Client: The target is a bacterial DUF5615 domain-containing protein.

Target sequence: MKILFDEDVPWKLFRWFPHHDVQSVVGREWGGVKNGALLQLIEQEGFDVFLTGDKNMSDQQRLSGRPFAVLVLSAINWPVIRPHVSKRVAAIESSGPGTVTVVECGEFQKRRR

Starting minibinder: SPFVESHVVMLFGFLFKRGFKKKEIRELQRLLRELAERIGDDDAAFTDAFFEIAEEIEAKGYNAEQAKELLLKKIAKFN

Folding the sequences together gives this model.
């Protein structure tokens, strides 16, 4: 898969995706691009997944029908999220286009049954 | 190689967020590509070296000159 890390995603997470094409918003020099234009760039560049810590990106109505998935991390501090990296990898690998998923990390409560 | 280029892209983002100037980052990216060349087709060794470099820069708060010295040292190791 082709995966884009938003600028607030910890760079250390990159190590867990050795079989994916991983890029970052800052590495693409897209840091000044506003949200609507960013979503269009993500689509135009053929990304499968956009990974972000921005909880405003959890709005399914804005993201429905797009050809990529958005995964929203509930925490972005590396020590908090490291014990749960397997969940993030699994969530990314099972994601589908036009979906928004909140990936629960650390001190924010996991969604319970 | 797409594998090396993913690391080059990630290095840009990593350094830019730490206040490195674009010109400094491009020089360090050039050195990272040179390191990849010296290591050859051993992807595991290259990615290990990449993370060692990035973690040291972060932990010690290196500036561009110190980061360059670190990369040159790593390159020299893989004659």
């Amino acid at each position: 898969m082709k995966i884009l890390f938003d600028e607030d995603v910890p760079w250390k997470l990159f190590r867990w995706f050795p079989h994916h094409d991983v890029q970052s918003v800052v590495g693409r020099e897209w840091g000044g691009v506003k949200n609507g234009a960013l979503l269009q760039l993500i689509e135009q560049e053929g990304f499968d997944v956009f990974l972000t810590g921005d909880k405003n990106m959890s709005d399914q109505q804005r993201l429905s029908g797009r050809p990529f998935a958005v995964l929203v991390l509930s925490a972005i501090n590396w020590p908090v999220i490291r014990p749960h990296v397997s969940k993030r990898v699994a969530a990314i690998e099972s994601s589908g286009p036009g979906t928004v998923t909140v990936v629960e990390c650390g001190e924010f409560q996991k969604r319970r049954r | 190689s797409p594998f090396v280029e993913s690391h080059v892209v990630m290095l840009f983002g990593f350094l830019f967020k730490r206040g490195f100037k674009k010109k400094e980052i491009r020089e360090l990216q050039r050195l990272l590509r040179e390191l990849a060349e010296r290591i050859g087709d051993d992807d595991a060794a290259f990615t290990d070296a990449f993370f060692e470099i990035a973690e040291e820069i972060e932990a010690k708060g290196y500036n561009a000159e110190q980061a360059k010295e670190l990369l040159l040292k790593k390159i020299a190791k893989f004659n």

Consultant: All structures and binding effects here are computed predictions, with nothing measured.

Client: The first trial mutates the binder with p.Ser6Leu/p.His7Tyr. What happens?

Consultant: Both original residues touch target Phe14, and Ser6 hydrogen-bonds to target Asp21 and the Val22 backbone. The pair is predicted to be very harmful, leaving no reliable binding pose. Larger side chains may not fit here.

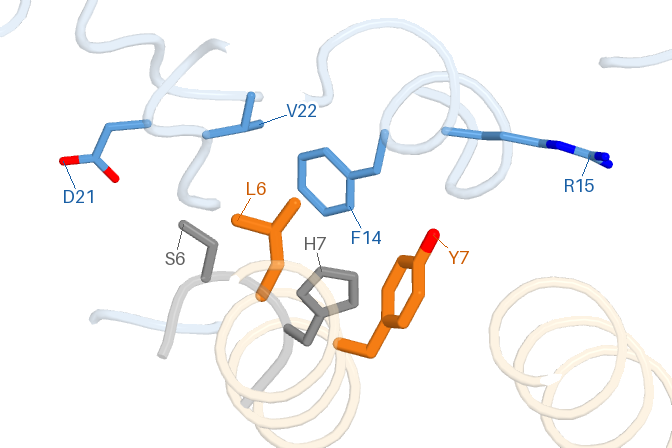
The p.Ser6Leu/p.His7Tyr mutations near target Phe14, Asp21 and Val22, with old side chains gray, new ones orange and target residues blue. The close-ups each come from a single predicted structure, whose polar contacts are dashed; the discussion ignores those that don't recur across predictions.

Client: What about p.Ser6Thr/p.Phe51Met?

Consultant: Ser6 makes those same contacts, while Phe51, in helix 3, rests against target Trp11, Phe14 and Arg15. This too is predicted to be very harmful, and the binder's placement becomes uncertain. Threonine's branch may crowd the site, or methionine may poorly replace a flat ring.

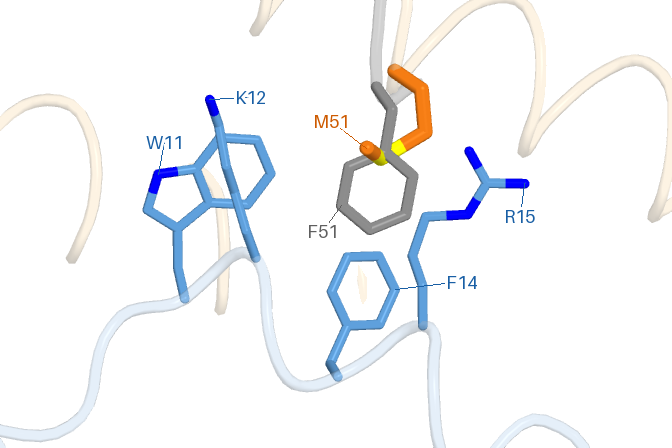
The p.Phe51Met mutation beside target Trp11, Phe14 and Arg15.

Client: And p.Gly13Asn/p.Phe16Leu, in helix 1?

Consultant: Gly13 grazes target Ser24, Val26 and Gly27, and Phe16 leans on that valine. The prediction is strongly harmful, with no dependable pose. Asparagine might need room that glycine does not, though neither mutation is isolated.

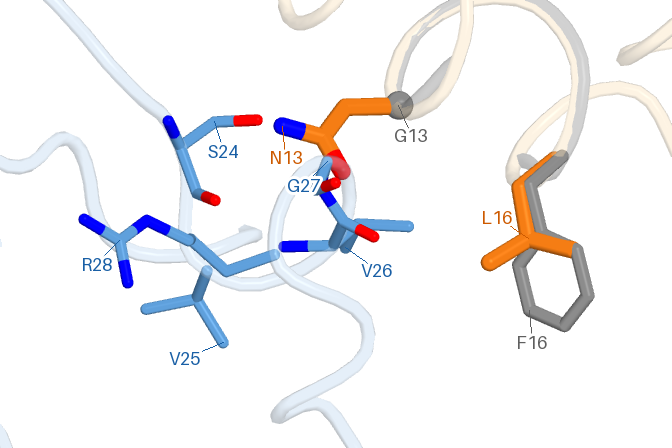
The p.Gly13Asn/p.Phe16Leu variant overlaid on the earlier pose, near target Ser24, Val26 and Gly27.

Client: How does p.Arg18Ser/p.Ala54Leu fare?

Consultant: Arg18 only brushes target Trp11, whereas Ala54 sits against it. The pair is predicted to be harmless but no improvement, so it is dropped. Ser18 makes no lasting contact, and Leu54 still meets the tryptophan, suggesting room for a larger side chain.

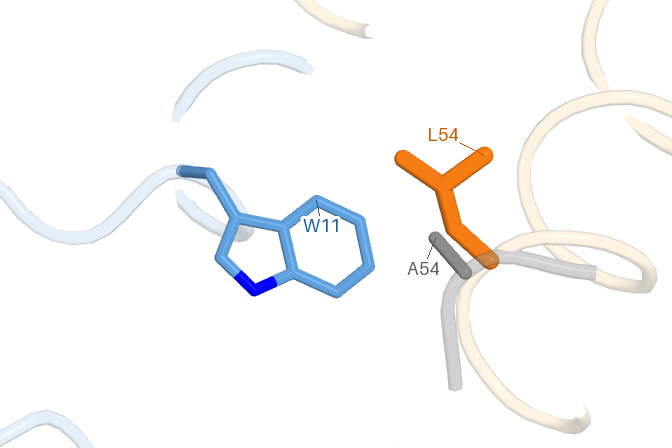
The p.Ala54Leu mutation beside target Trp11.

Client: What does p.Asp48Glu/p.Glu58Ile do?

Consultant: Asp48 forms a salt bridge with target Arg15; Glu58 pairs with target Lys12 and hydrogen-bonds to Trp11. Changing them is predicted to be harmful, and no trustworthy pose emerges. Isoleucine cannot make those polar interactions, and the longer glutamate may misplace its charge.

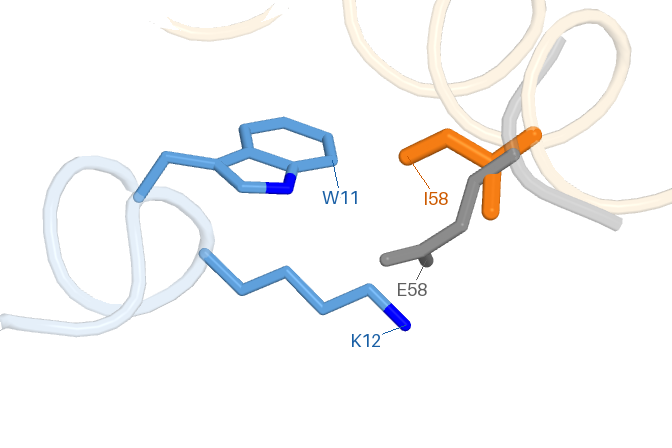
The p.Glu58Ile mutation beside target Trp11 and Lys12.

Client: And p.Phe12Arg/p.Phe16Leu?

Consultant: Phe12 lies against target Val26, Gly27 and Glu29, and Phe16 shares the valine. The pair is predicted to be very helpful and becomes the best design so far. Arg12 forms a salt bridge with target Glu29 and a hydrogen bond to the Gly27 backbone, while Leu16 keeps the valine contact. Binder Phe3 gains target His19, although binder Ser6 loses its bonds to target Asp21 and Val22. A positive side chain plausibly suits this acidic spot better than a ring, but the gain belongs to the pair.

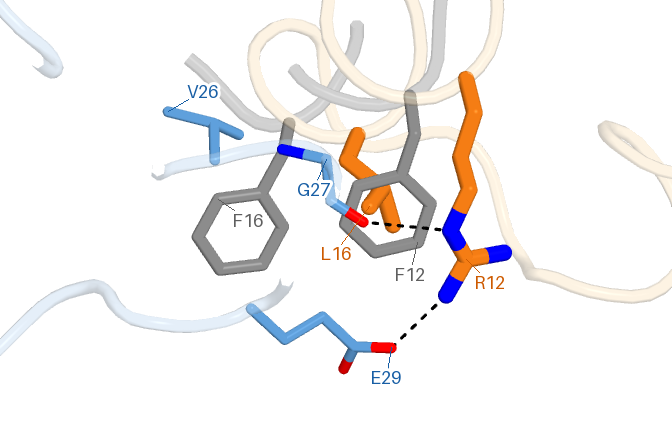
The p.Phe12Arg/p.Phe16Leu mutations beside target Val26, Gly27 and Glu29.

Client: Building on that, what about p.Val9Asn/p.Lys17Gln?

Consultant: Val9 contacts target Gln23, and Lys17 hydrogen-bonds to the backbone of target Glu7. Predicted to be helpful, both mutations carry forward. Asn9 only skims the target, while Gln17 settles against target Val26. Binder Ser6 regains its bond to target Val22, and binder Met10 reaches target Gln23, so helix 1 may sit more comfortably.

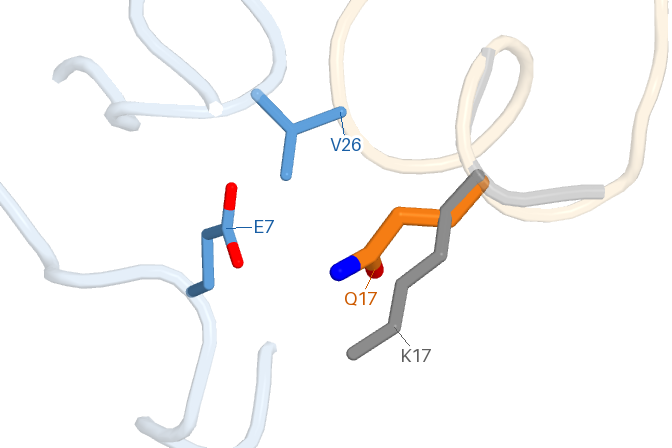
The p.Lys17Gln mutation with target Glu7 and Val26.

Client: What comes of p.Met10Ile/p.Arg18Ser?

Consultant: Met10 nestles among target Phe5, Phe14, Val22 and Gln23; Arg18 grazes target Trp11. The change is predicted to be harmless, without benefit, and is not kept. Ile10 touches target Trp11 and Phe14, and Ser18 has no stable partner. Contacts gained by binder Ser6 and Asn9 may offset packing lost by binder Glu55 and Glu58.

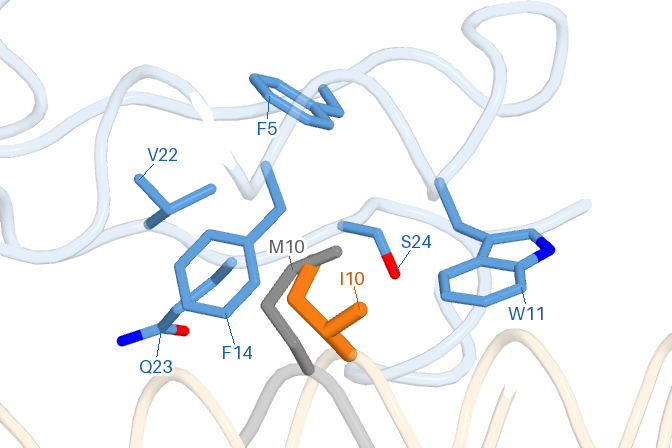
The p.Met10Ile mutation among target Phe5, Trp11, Phe14 and Val22.

Client: How about p.Phe51Tyr/p.Glu58Asp?

Consultant: Phe51 covers target Trp11, Phe14 and Arg15, while Glu58 touches and hydrogen-bonds to that tryptophan. These mutations are predicted to be very harmful. Tyr51 keeps the packing and adds a bond to the target Arg15 backbone, but Asp58 scarcely reaches the tryptophan. The shorter acid may be responsible, or burying tyrosine's hydroxyl may be costly.

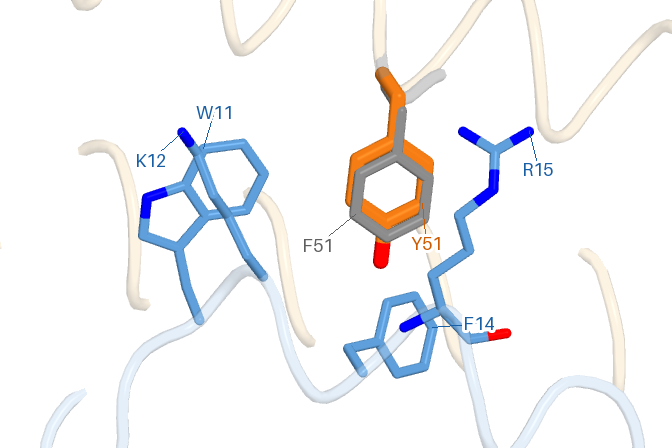
The p.Phe51Tyr mutation beside target Trp11, Phe14 and Arg15.

Client: And p.Asn9Glu/p.Arg12Tyr?

Consultant: Asn9 lightly touches target Asp21, Val22 and Gln23, and Arg12 engages target Gly27 and Glu29. The predicted effect is harmful. Glu9 rests on target Gln23, and Tyr12 hydrogen-bonds to target Glu29, but the salt bridge and backbone bond disappear. A more negative binder probably suits this acidic stretch less well.

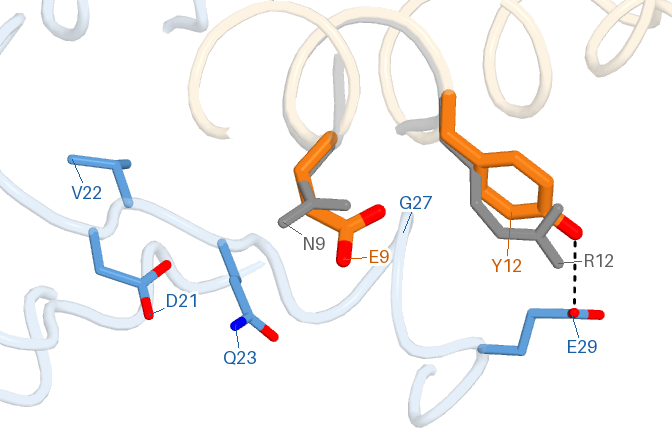
The p.Asn9Glu/p.Arg12Tyr mutations near target Asp21, Gln23, Gly27 and Glu29.

Client: What happens with p.Phe14Ile/p.Phe50Lys?

Consultant: The binder's Phe14 lies against target Trp11, and its Phe50 against the target's own Phe14. Replacing both is predicted to be severely harmful, with no credible pose remaining. Losing the rings and putting a charge into a hydrophobic patch likely disrupts packing.

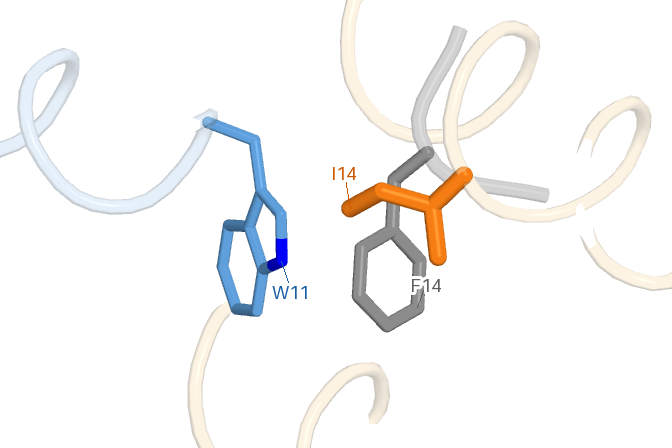
The p.Phe14Ile mutation beside target Trp11.

Client: And with p.Pro2Ile/p.Ala54Leu?

Consultant: Pro2 has no lasting target contact, and Ala54 touches target Trp11. This pair is predicted to be helpful and joins the best design so far. Ile2 reaches target Asp21, Leu54 stays on the tryptophan, and binder Met10 trades target Gln23 for Trp11. Since Leu54 brings no gain alongside p.Arg18Ser, Ile2's added surface may matter, but that comparison involves a different background.

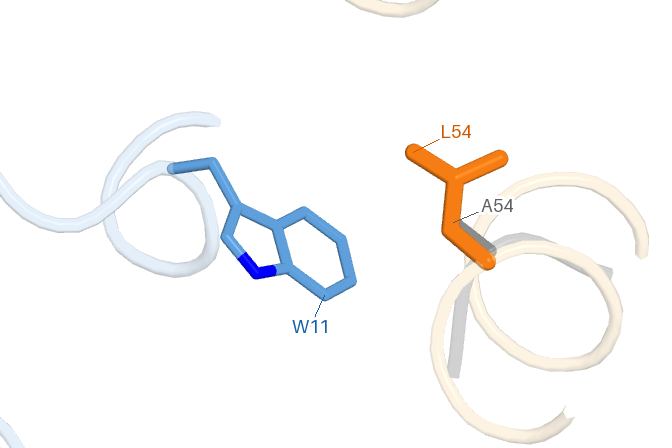
The p.Ala54Leu mutation next to target Trp11.

Client: What about p.Arg33Tyr/p.Gln66Lys?

Consultant: Arg33, in helix 2, and Gln66, in helix 4, make no consistent target contact. The mutations are predicted to be harmless but bring no gain. Neither new residue engages the target, which probably explains it.

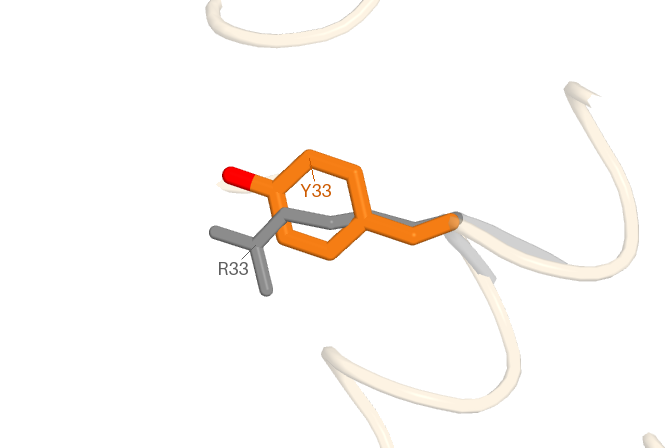
The p.Arg33Tyr mutation, with no target residue close enough to draw.

Client: And p.Arg33Tyr/p.Leu71Phe instead?

Consultant: Leu71, in helix 4, is outside the interface too. Again the prediction is harmless, and the best design so far stands. Tyr33 and Phe71 find no target partner, so their rings seem to add nothing.

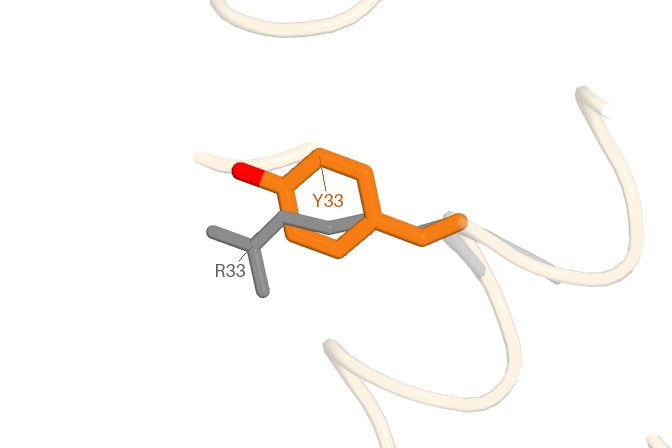
The p.Arg33Tyr mutation, with no target residue in drawing range.

Client: How does p.Phe14Gly/p.Gln17Phe fare?

Consultant: Binder Phe14 meets target Trp11, and binder Gln17 meets target Val26. The trial is predicted to be very harmful. Gly14 loses the contact, and Phe17 only brushes the valine. Glycine probably leaves a gap and may loosen the helix, though Phe17 could contribute.

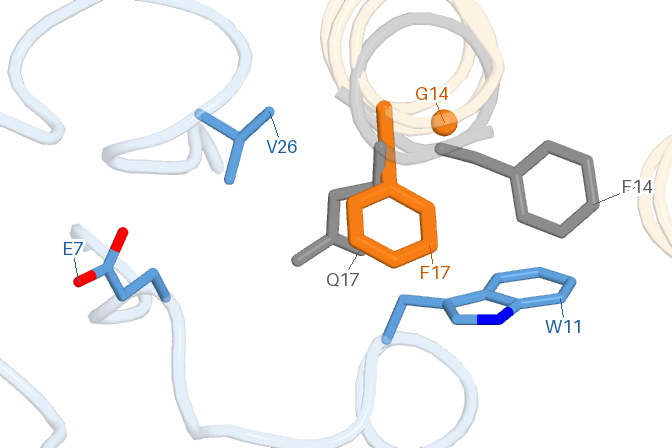
The p.Phe14Gly/p.Gln17Phe mutations near target Glu7, Trp11 and Val26.

Client: What does p.Met10Ile/p.Leu70Ala do?

Consultant: Met10 touches target Phe5, Trp11, Phe14 and Val22, while Leu70 has no regular target partner. The pair is predicted to be harmless, without advantage, and is dropped. Ile10 retains target Phe14 and Val22, which may be enough hydrophobic contact, and Ala70 stays outside the interface.

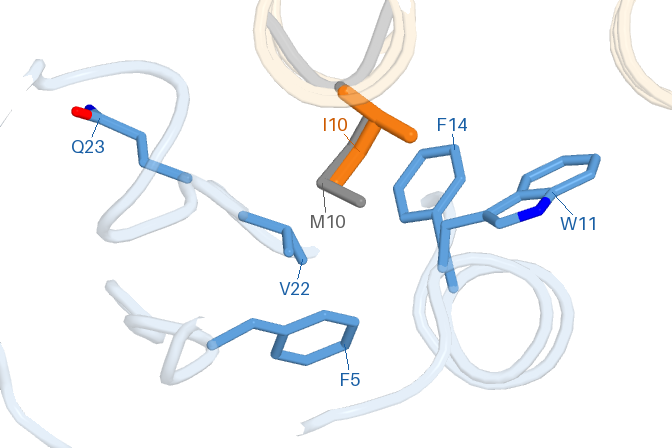
The p.Met10Ile mutation near target Phe5, Trp11, Phe14 and Val22.

Client: Which design is best overall?

Consultant: The one carrying p.Pro2Ile/p.Val9Asn/p.Phe12Arg/p.Phe16Leu/p.Lys17Gln/p.Ala54Leu. Together these are predicted to be very helpful relative to the start, and the interface is modelled with confidence.

Final sequence: SIFVESHVNMLRGFLLQRGFKKKEIRELQRLLRELAERIGDDDAAFTDAFFEILEEIEAKGYNAEQAKELLLKKIAKFN

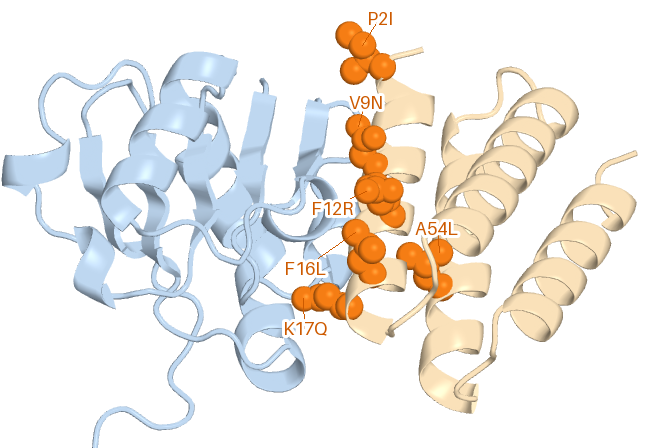
The whole final complex, with the target pale blue, the binder pale orange and side chains that differ from the start as orange spheres.

Client: So what does this target want from a binder?

Consultant: The predictions favor hydrophobic cover over target Trp11 and Phe14, supplied by phenylalanines at binder positions 14, 50 and 51, methionine or isoleucine at 10, and leucine or alanine at 54. Around that patch they favor complementary charges: binder Arg12 and Lys22 facing target Glu29, binder Asp48 facing target Arg15, and binder Glu58 long enough to reach target Trp11 and Lys12.

Along binder helix 1, the favored design has Ile2, a small hydrogen-bonding Ser6, His7, Asn9 and Gly13, with Leu16 and Gln17 against target Val26.

The predictions argue against extra bulk at binder positions 6, 7 and 13, replacing the central phenylalanines, shortening or neutralizing Glu58, and removing the charge at 12. Because the mutations come in pairs, each single-position preference remains an inference.